# Designing a minibinder against peptidase M15

The target is peptidase M15 from Xylanimonas oleitrophica.

Target sequence: MAGHGASSDRSPFDLDQSPTGPSTLEVLNNSVAAPATSEGIAAAPRVMREAAAASRTMDREPLPGCDASVEVTSSNGKLTAAELCELWDSGDRLQPRAAVALSALNEAFKAEFGRDLTLVASYRSLGAQHSIKASRGFLAAQPGYSMHGWGLAIDLSSQETGNPDVYKWIVRNGAAYGWENPPWAQRGGSGKYEPWHFEYRPGVEEVSTWH

Starting binder: SREEDEEKREEARDALQQDIQQLADTYDPRKERRIAPRIARAVRDYREFSRRAGRPLSPEQDARLDRLYAAAQRFARSGSPADLDELLAAAEAI

The two are predicted to dock like this:
Amino acid sequence: MAGHGASSDRSPFDLDQSPTGPSTLEVLNNSVAAPATSEGIAAAPRVMREAAAASRTMDREPLPGCDASVEVTSSNGKLTAAELCELWDSGDRLQPRAAVALSALNEAFKAEFGRDLTLVASYRSLGAQHSIKASRGFLAAQPGYSMHGWGLAIDLSSQETGNPDVYKWIVRNGAAYGWENPPWAQRGGSGKYEPWHFEYRPGVEEVSTWH
Amino acid sequence: SREEDEEKREEARDALQQDIQQLADTYDPRKERRIAPRIARAVRDYREFSRRAGRPLSPEQDARLDRLYAAAQRFARSGSPADLDELLAAAEAI
Repeated sequence: MAGHGASSDRSPFDLDQSPTGPSTLEVLNNSVAAPATSEGIAAAPRVMREAAAASRTMDREPLPGCDASVEVTSSNGKLTAAELCELWDSGDRLQPRAAVALSALNEAFKAEFGRDLTLVASYRSLGAQHSIKASRGFLAAQPGYSMHGWGLAIDLSSQETGNPDVYKWIVRNGAAYGWENPPWAQRGGSGKYEPWHFEYRPGVEEVSTWH
Repeated sequence: SREEDEEKREEARDALQQDIQQLADTYDPRKERRIAPRIARAVRDYREFSRRAGRPLSPEQDARLDRLYAAAQRFARSGSPADLDELLAAAEAI
């Protein structure tokens, strides 16, 4: 019979300390798999071994051939091929650190949902930005001002934003990888509401500091 | 329930708005062609859930959505610049 919420019995225990909310009880006591316990940490050596094994196989490498140490020196929309790494879908590119971080997030996403993240935009050259503006009129964004021109932004497909459970997961988990929906793009933010738009914060902070 | 249908109606509207905006902002023929089926799906869902939520669309709204649906399906199949131009024109008319 419908109407029996599976989670209703879990609310009475103060707060269901899900693995996503470790800030309250993980330090002390009877948390079931608290990351702070030696038993929780004992899983860490297993995780490290699994990560090392994954990095030795082509199937498990998040982004083979991408050198995260490469620095970007070009200007917005003029990144060279050496300053960009191609993503898993072979149609999207980002700055090396942003690409590696997003690929790591994608590995976690695949573990949770069984598929790759679906993207509709990533790096945009300045020429592409101008072509979009000229051909699309009022629908197109202003050239030269987007983090897409730095290879530091992606746009998620509606497959991701249109599923609340998926979208919440991406928002919650993306931050640990430096990827966030920036405040200006949120409802009520200073810019256009764009829940699909995510930026790599460490790169954005660097660009904002130097430019 | 009607409340659930209204939620789905809003989700479909939001998805449609996103897909149209992303079509306009994307300069990659393969990505554009992959967005078009999502536009068609969002149109179908928006019409269905608007009806189920007791908020049927006007004949003018239906006609604009018919044009958009057909243009999205045609571009998804052909990938041609002319079909993309029609898809963009149909999206602007919404």

All structures and binding outcomes here are computed rather than measured.

## The loop after helix 1

The first step is Y27F, at a binder loop tyrosine that rests against the target's A128 and I132. Once this swap is in the sequence, predicted affinity is about the same. The pose shifts, but phenylalanine touches the same residues, so the hydroxyl seems dispensable. The starting design remains the template, the best design so far.

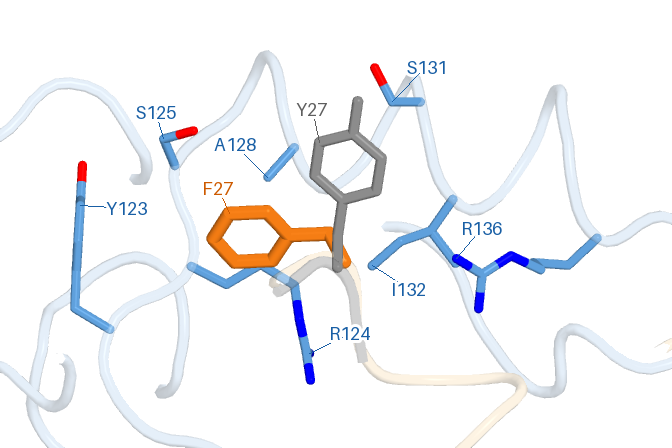
Y27F near target A128, S131 and I132, with the old side chain gray, the new one orange and target residues blue. Here and below, any dashes link polar atoms that lie close in one sampled model; a bond that most other predictions lack is treated as absent in the text.

Y27D replaces the same ring on A128 and I132 with a short acid. Its predicted effect on binding, judged against the template, is a large improvement. D27 touches only I132, and the binder resettles: its R30 and R34 form salt bridges with target D89, and R30 hydrogen-bonds to the backbone of target S90. Removing the ring may allow a better overall fit. Y27D is carried forward as the new template.

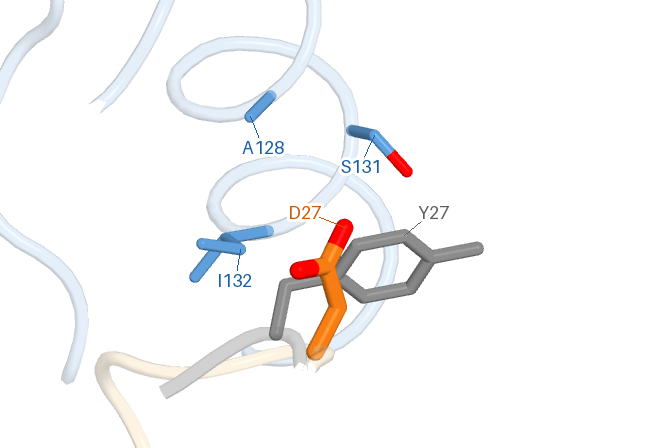
Y27D with target A128, S131 and I132, the old binder laid onto the new pose.

## Along helix 1

Q21I changes a glutamine that hydrogen-bonds to target K192 and lies against W196. In the predictions, it roughly matches the template. Isoleucine keeps the W196 contact but cannot make the hydrogen bond. In the shifted pose, binder D25 pairs with target R124 but also nears the like-charged D155, and binder R38 loses its bond to the target's S158 backbone. Gains and losses may cancel, and the template stays.

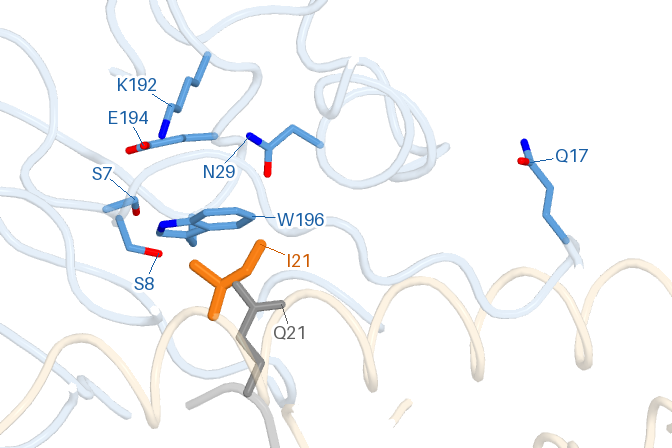
Q21I with target K192, E194 and W196.

E11R reverses the charge of a residue with no steady target contact. I'd call it neutral for predicted binding. The arginine reaches target P164, while binder R38 again loses its S158 backbone bond. This peripheral contact apparently adds little, and the swap is not kept.

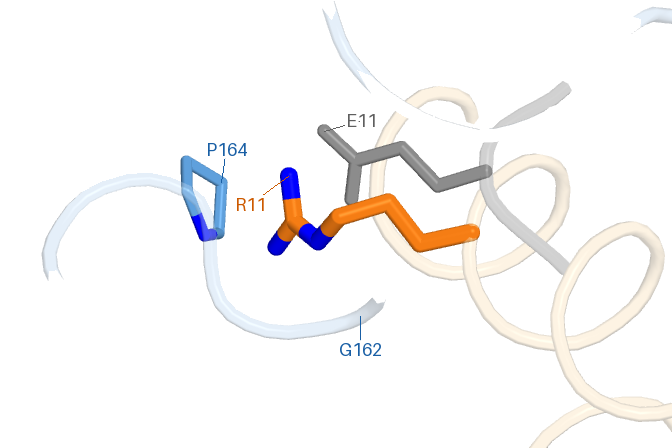
E11R with target G162 and P164.

D19H replaces an aspartate that hydrogen-bonds to target S158. As modelled, this variant looks like a far worse binder than the template. No reliable pose emerges, so there are no new contacts to read. Plausibly, a bulkier, mostly neutral ring cannot stand in for a compact carboxylate at the serine's hydroxyl.

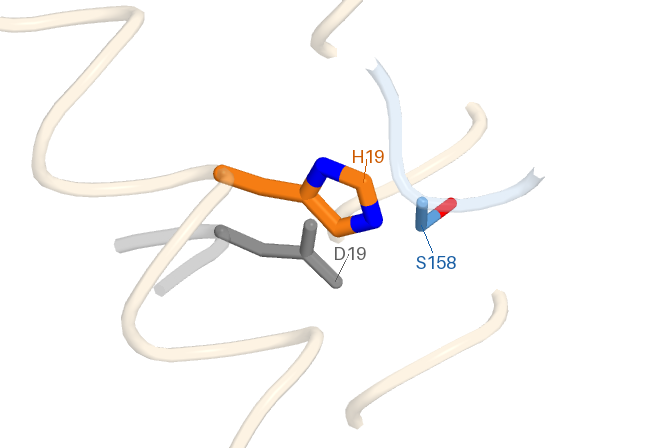
D19H with target S158.

Q17L alters a glutamine lying against target F13. For this swap, the model expects binding to hold. The pose moves, leaving leucine just brushing target L25, L28 and N29, while binder I94 goes from target F13 to T24. These contacts near the target's N-terminus seem interchangeable, and the template is unchanged.

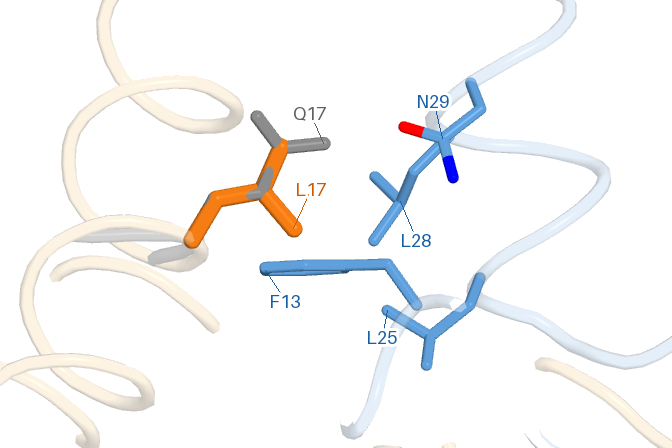
Q17L with target F13, L25, L28 and N29, the old binder laid onto the new pose.

## Helices 2 and 4

R34K changes a helix 2 arginine that forms a salt bridge with target D89, touches T118 and hydrogen-bonds to the L119 backbone. With lysine in place, predicted affinity is lower. K34 finds no steady partner, and the binder also loses links from Q21 to target K192, R30 to D89 and R38 to S158, although Q21 picks up the L139 backbone. Positive charge alone does not seem to be what this position needs.

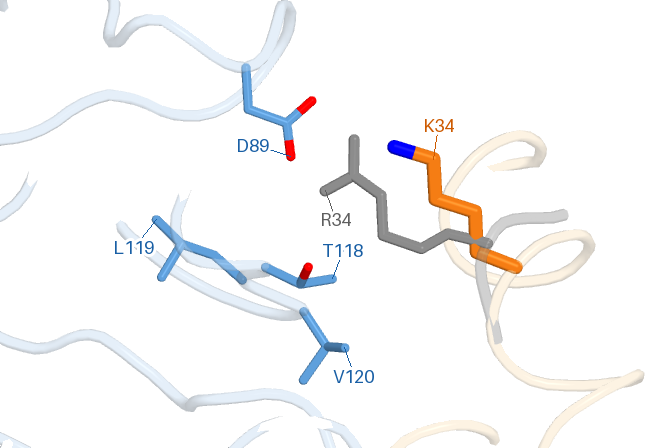
R34K with target D89, T118, L119 and V120.

L88F enlarges a helix 4 leucine that sits against target R136. Against the template, the computed effect is a reduction in binding. Phenylalanine touches both R136 and L139, and binder Q21 gains a bond to the L139 backbone. Added contacts don't explain a loss, though the ring may nudge the binder into a poorer pose.

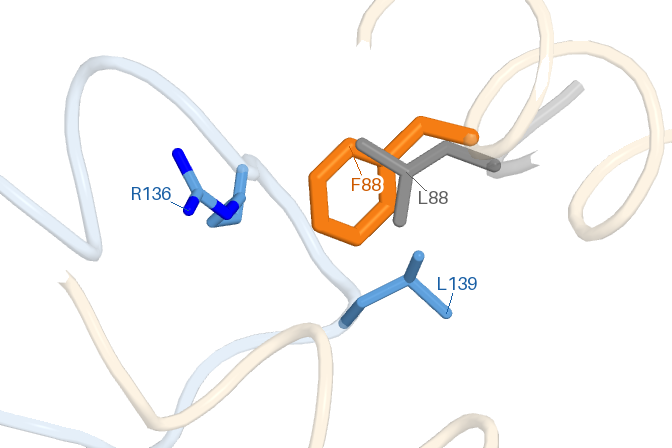
L88F with target R136 and L139.

## Helices 1 and 3

L16I moves the branch point of a helix 1 side chain resting on target F13. Its predicted standing is level with the template. Isoleucine keeps that contact, and binder E92 gains one with target L139. Either hydrophobic shape seems to serve, and L16 stays.

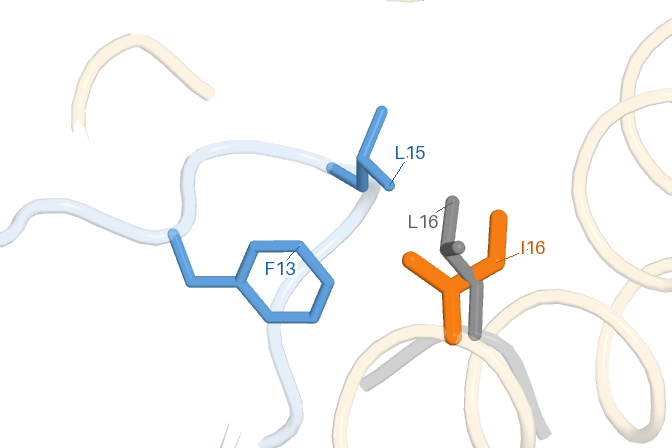
L16I with target F13 and L15.

Q61L changes a helix 3 glutamine that has no lasting contact with the target. On the prediction, I'd call it a loser for binding. The pose shifts and leucine only grazes target D16. A hydrophobic group offers an acid little, but so faint a contact leaves the cause unclear.

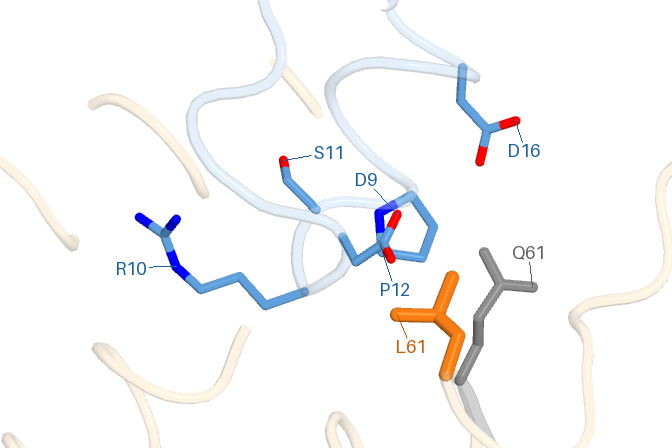
Q61L with target D9, R10, S11, P12 and D16.

Q18K replaces a helix 1 glutamine that hydrogen-bonds to target T161 and the L156 backbone while nestling against S158, T161 and W196. This variant looks far worse than the template in the modelling. It has no dependable docked pose. An amide can both donate and accept hydrogen bonds, whereas lysine only donates and brings a charge, which this snug site probably cannot accommodate.

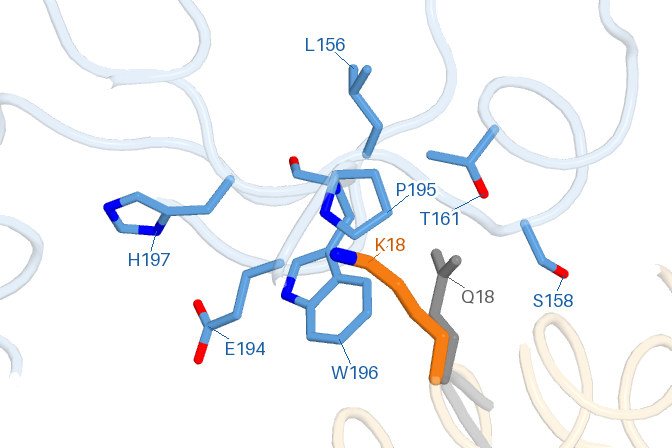
Q18K with target L156, S158, T161 and W196, the variant laid onto the earlier design's pose.

## Helix 2 and the helices on either side

R34L returns to the arginine that contacts target D89, T118 and the L119 backbone. Here the model expects binding to rise. Leucine sits only lightly on T118 and L119. In the shifted pose, binder R30 lets go of target D89 and S90, and binder E92 settles against L139.

The salt bridges that appeared with Y27D therefore seem dispensable. Since lysine fares worse here, a shorter, uncharged, helix-friendly side chain may simply fit better, though the contacts don't establish why. The template is now Y27D/R34L.

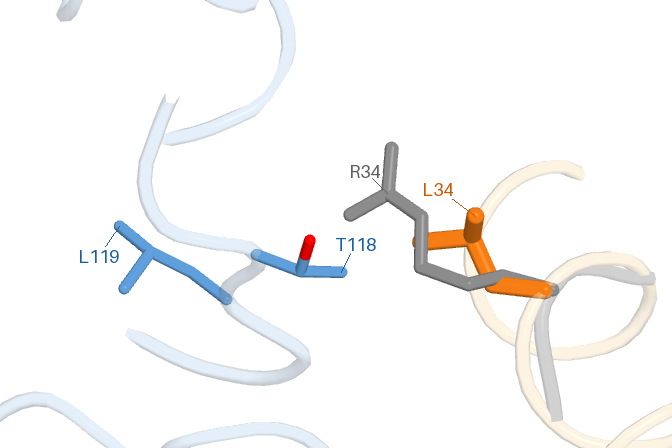
R34L with target T118 and L119, the old binder laid onto the new pose.

R13M changes a helix 1 arginine that skims target S18 and T20. Once methionine is there, affinity is predicted to stay about the same. It makes no steady target contact, suggesting that the arginine contributes little. The swap is left out.

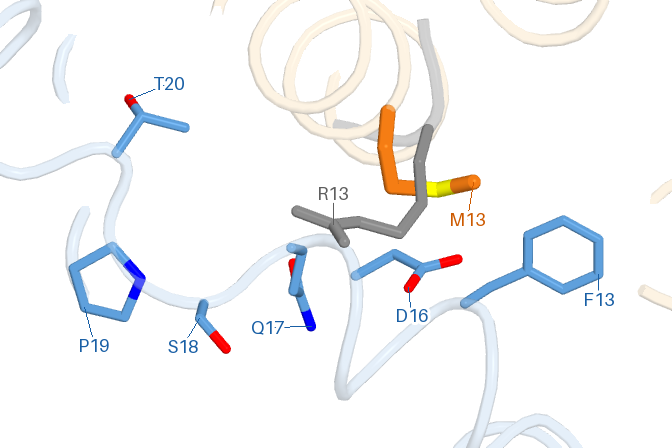
R13M with target S18, P19 and T20.

L84W enlarges a helix 4 leucine in faint contact with target R136. The modelled effect on binding is a reduction from the template. Tryptophan also just grazes R136, while the backbones of binder A24 and D25 gain hydrogen bonds to target R136 and R124, respectively. These contacts don't account for the drop, but as with L88F, extra bulk may disturb how the binder sits.

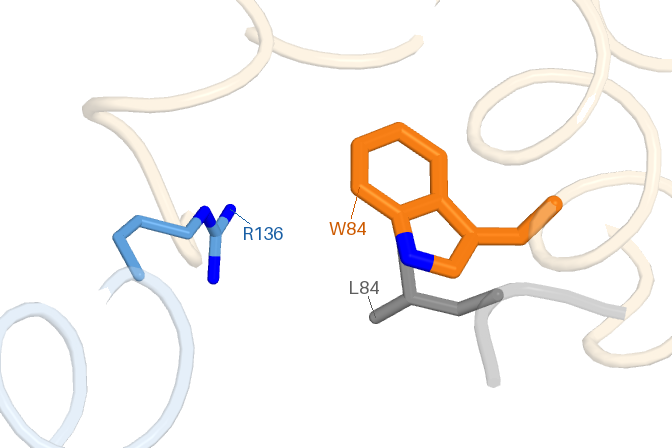
L84W with target R136.

## Helix 1, from its middle to its N-terminal end

Q18A trims the glutamine that bonds to target L156 and T161 and lies against S158 and W196. It is predicted to underperform the template by a wide margin. Alanine retains only the W196 contact, and the pose shifts. Together with Q18K, this suggests that the site needs both glutamine's reach and its neutral amide.

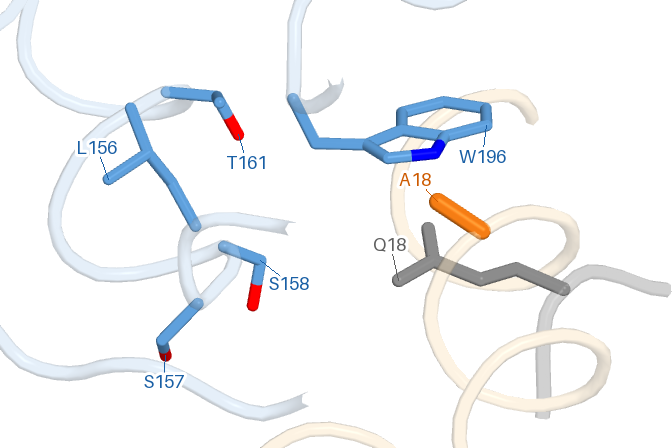
Q18A with target L156, S158, T161 and W196.

E10R reverses the charge at a position with no steady target partner. I'd call its predicted effect neutral. The arginine finds no partner either, although binder R13 now rests on target F13. Charge seems to matter little here, and the template stands.

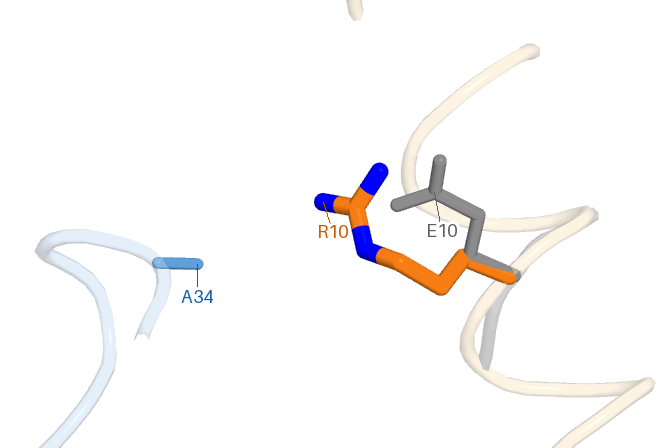
E10R with target A34, the old binder laid onto the new pose.

K8L replaces a lysine that makes no consistent contact with the target. Computationally, the variant looks neither better nor worse than the template. Leucine also stays clear, probably because this position lies outside the interface. Binder D27 gains a hydrogen bond to target S131 without evident benefit, and K8 stays.

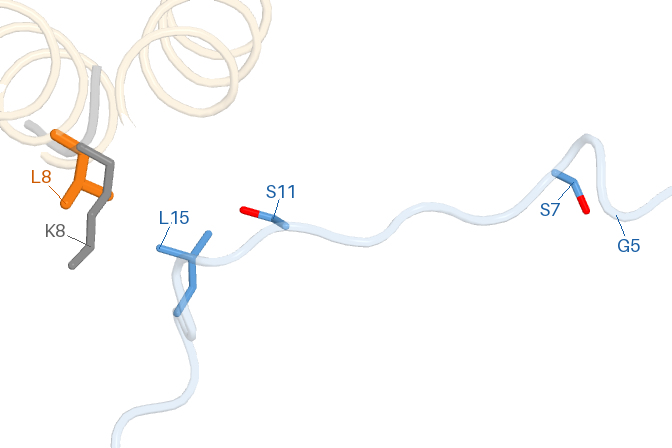
K8L with target G5, S7, S11 and L15.

D19N turns the aspartate that hydrogen-bonds to target S158 into an amide. For this swap, the model expects binding to fall. Asparagine keeps the bond, but binder R38 switches its hydrogen bond from target S158 to Q159, and binder D25 loses the target's A141 backbone. Histidine also fares poorly here, so the negative charge probably matters along with size, perhaps by strengthening the bond or positioning R38.

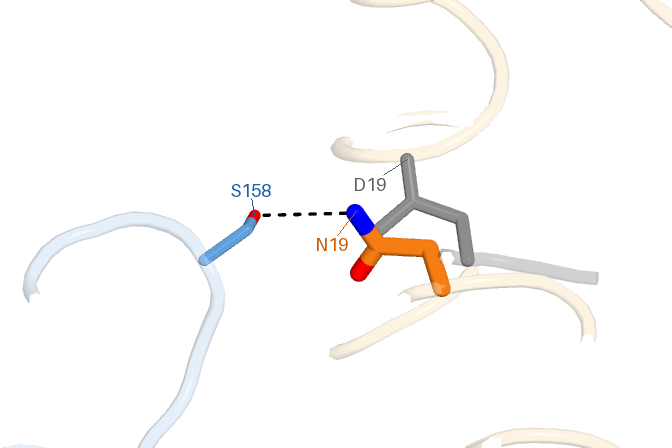
D19N with target S158.

## The interface as a whole

The best design overall is Y27D/R34L. It is predicted to bind far better than the start, with a confidently modelled interface.

Final binder: SREEDEEKREEARDALQQDIQQLADTDDPRKERLIAPRIARAVRDYREFSRRAGRPLSPEQDARLDRLYAAAQRFARSGSPADLDELLAAAEAI

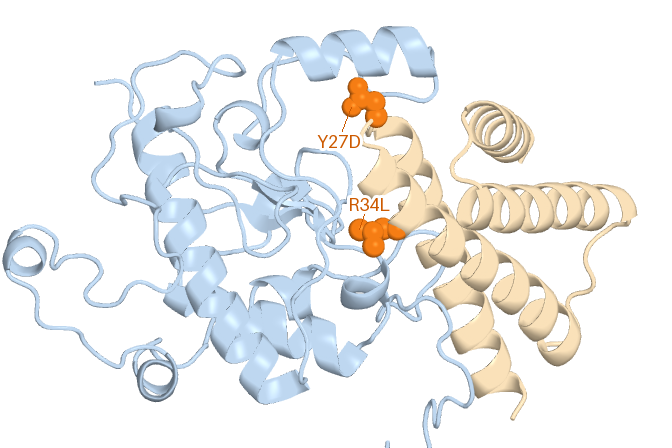
The final complex, with the target pale blue, the binder pale orange and the side chains that differ from the start as orange spheres.

The predictions favor a polar anchor on binder helix 1: glutamine at 18, bonding to target L156 and T161 beside W196, and aspartate at 19, bonding to S158. Every replacement tried at either position lowers predicted binding. They also favor a small acid over an aromatic ring at 27, beside target I132, and leucine over either basic residue at 34, near T118 and L119.

Other binder contacts appear in the final model but were not tested by swaps. Q22 and I35 rest on target V120, K31 pairs with D89 and D92, E32 pairs with R136, R38 bonds to S158, and A24 and E92 lie against L139. Binder positions 8, 10, 11, 13, 16, 17 and 21 each tolerate the swap tried, with no predicted gain.

On these predictions, keep Q18 and D19, use D27 and L34, and avoid leucine at 61 and large aromatics at 84 and 88, where leucine better suits the surface around target R136.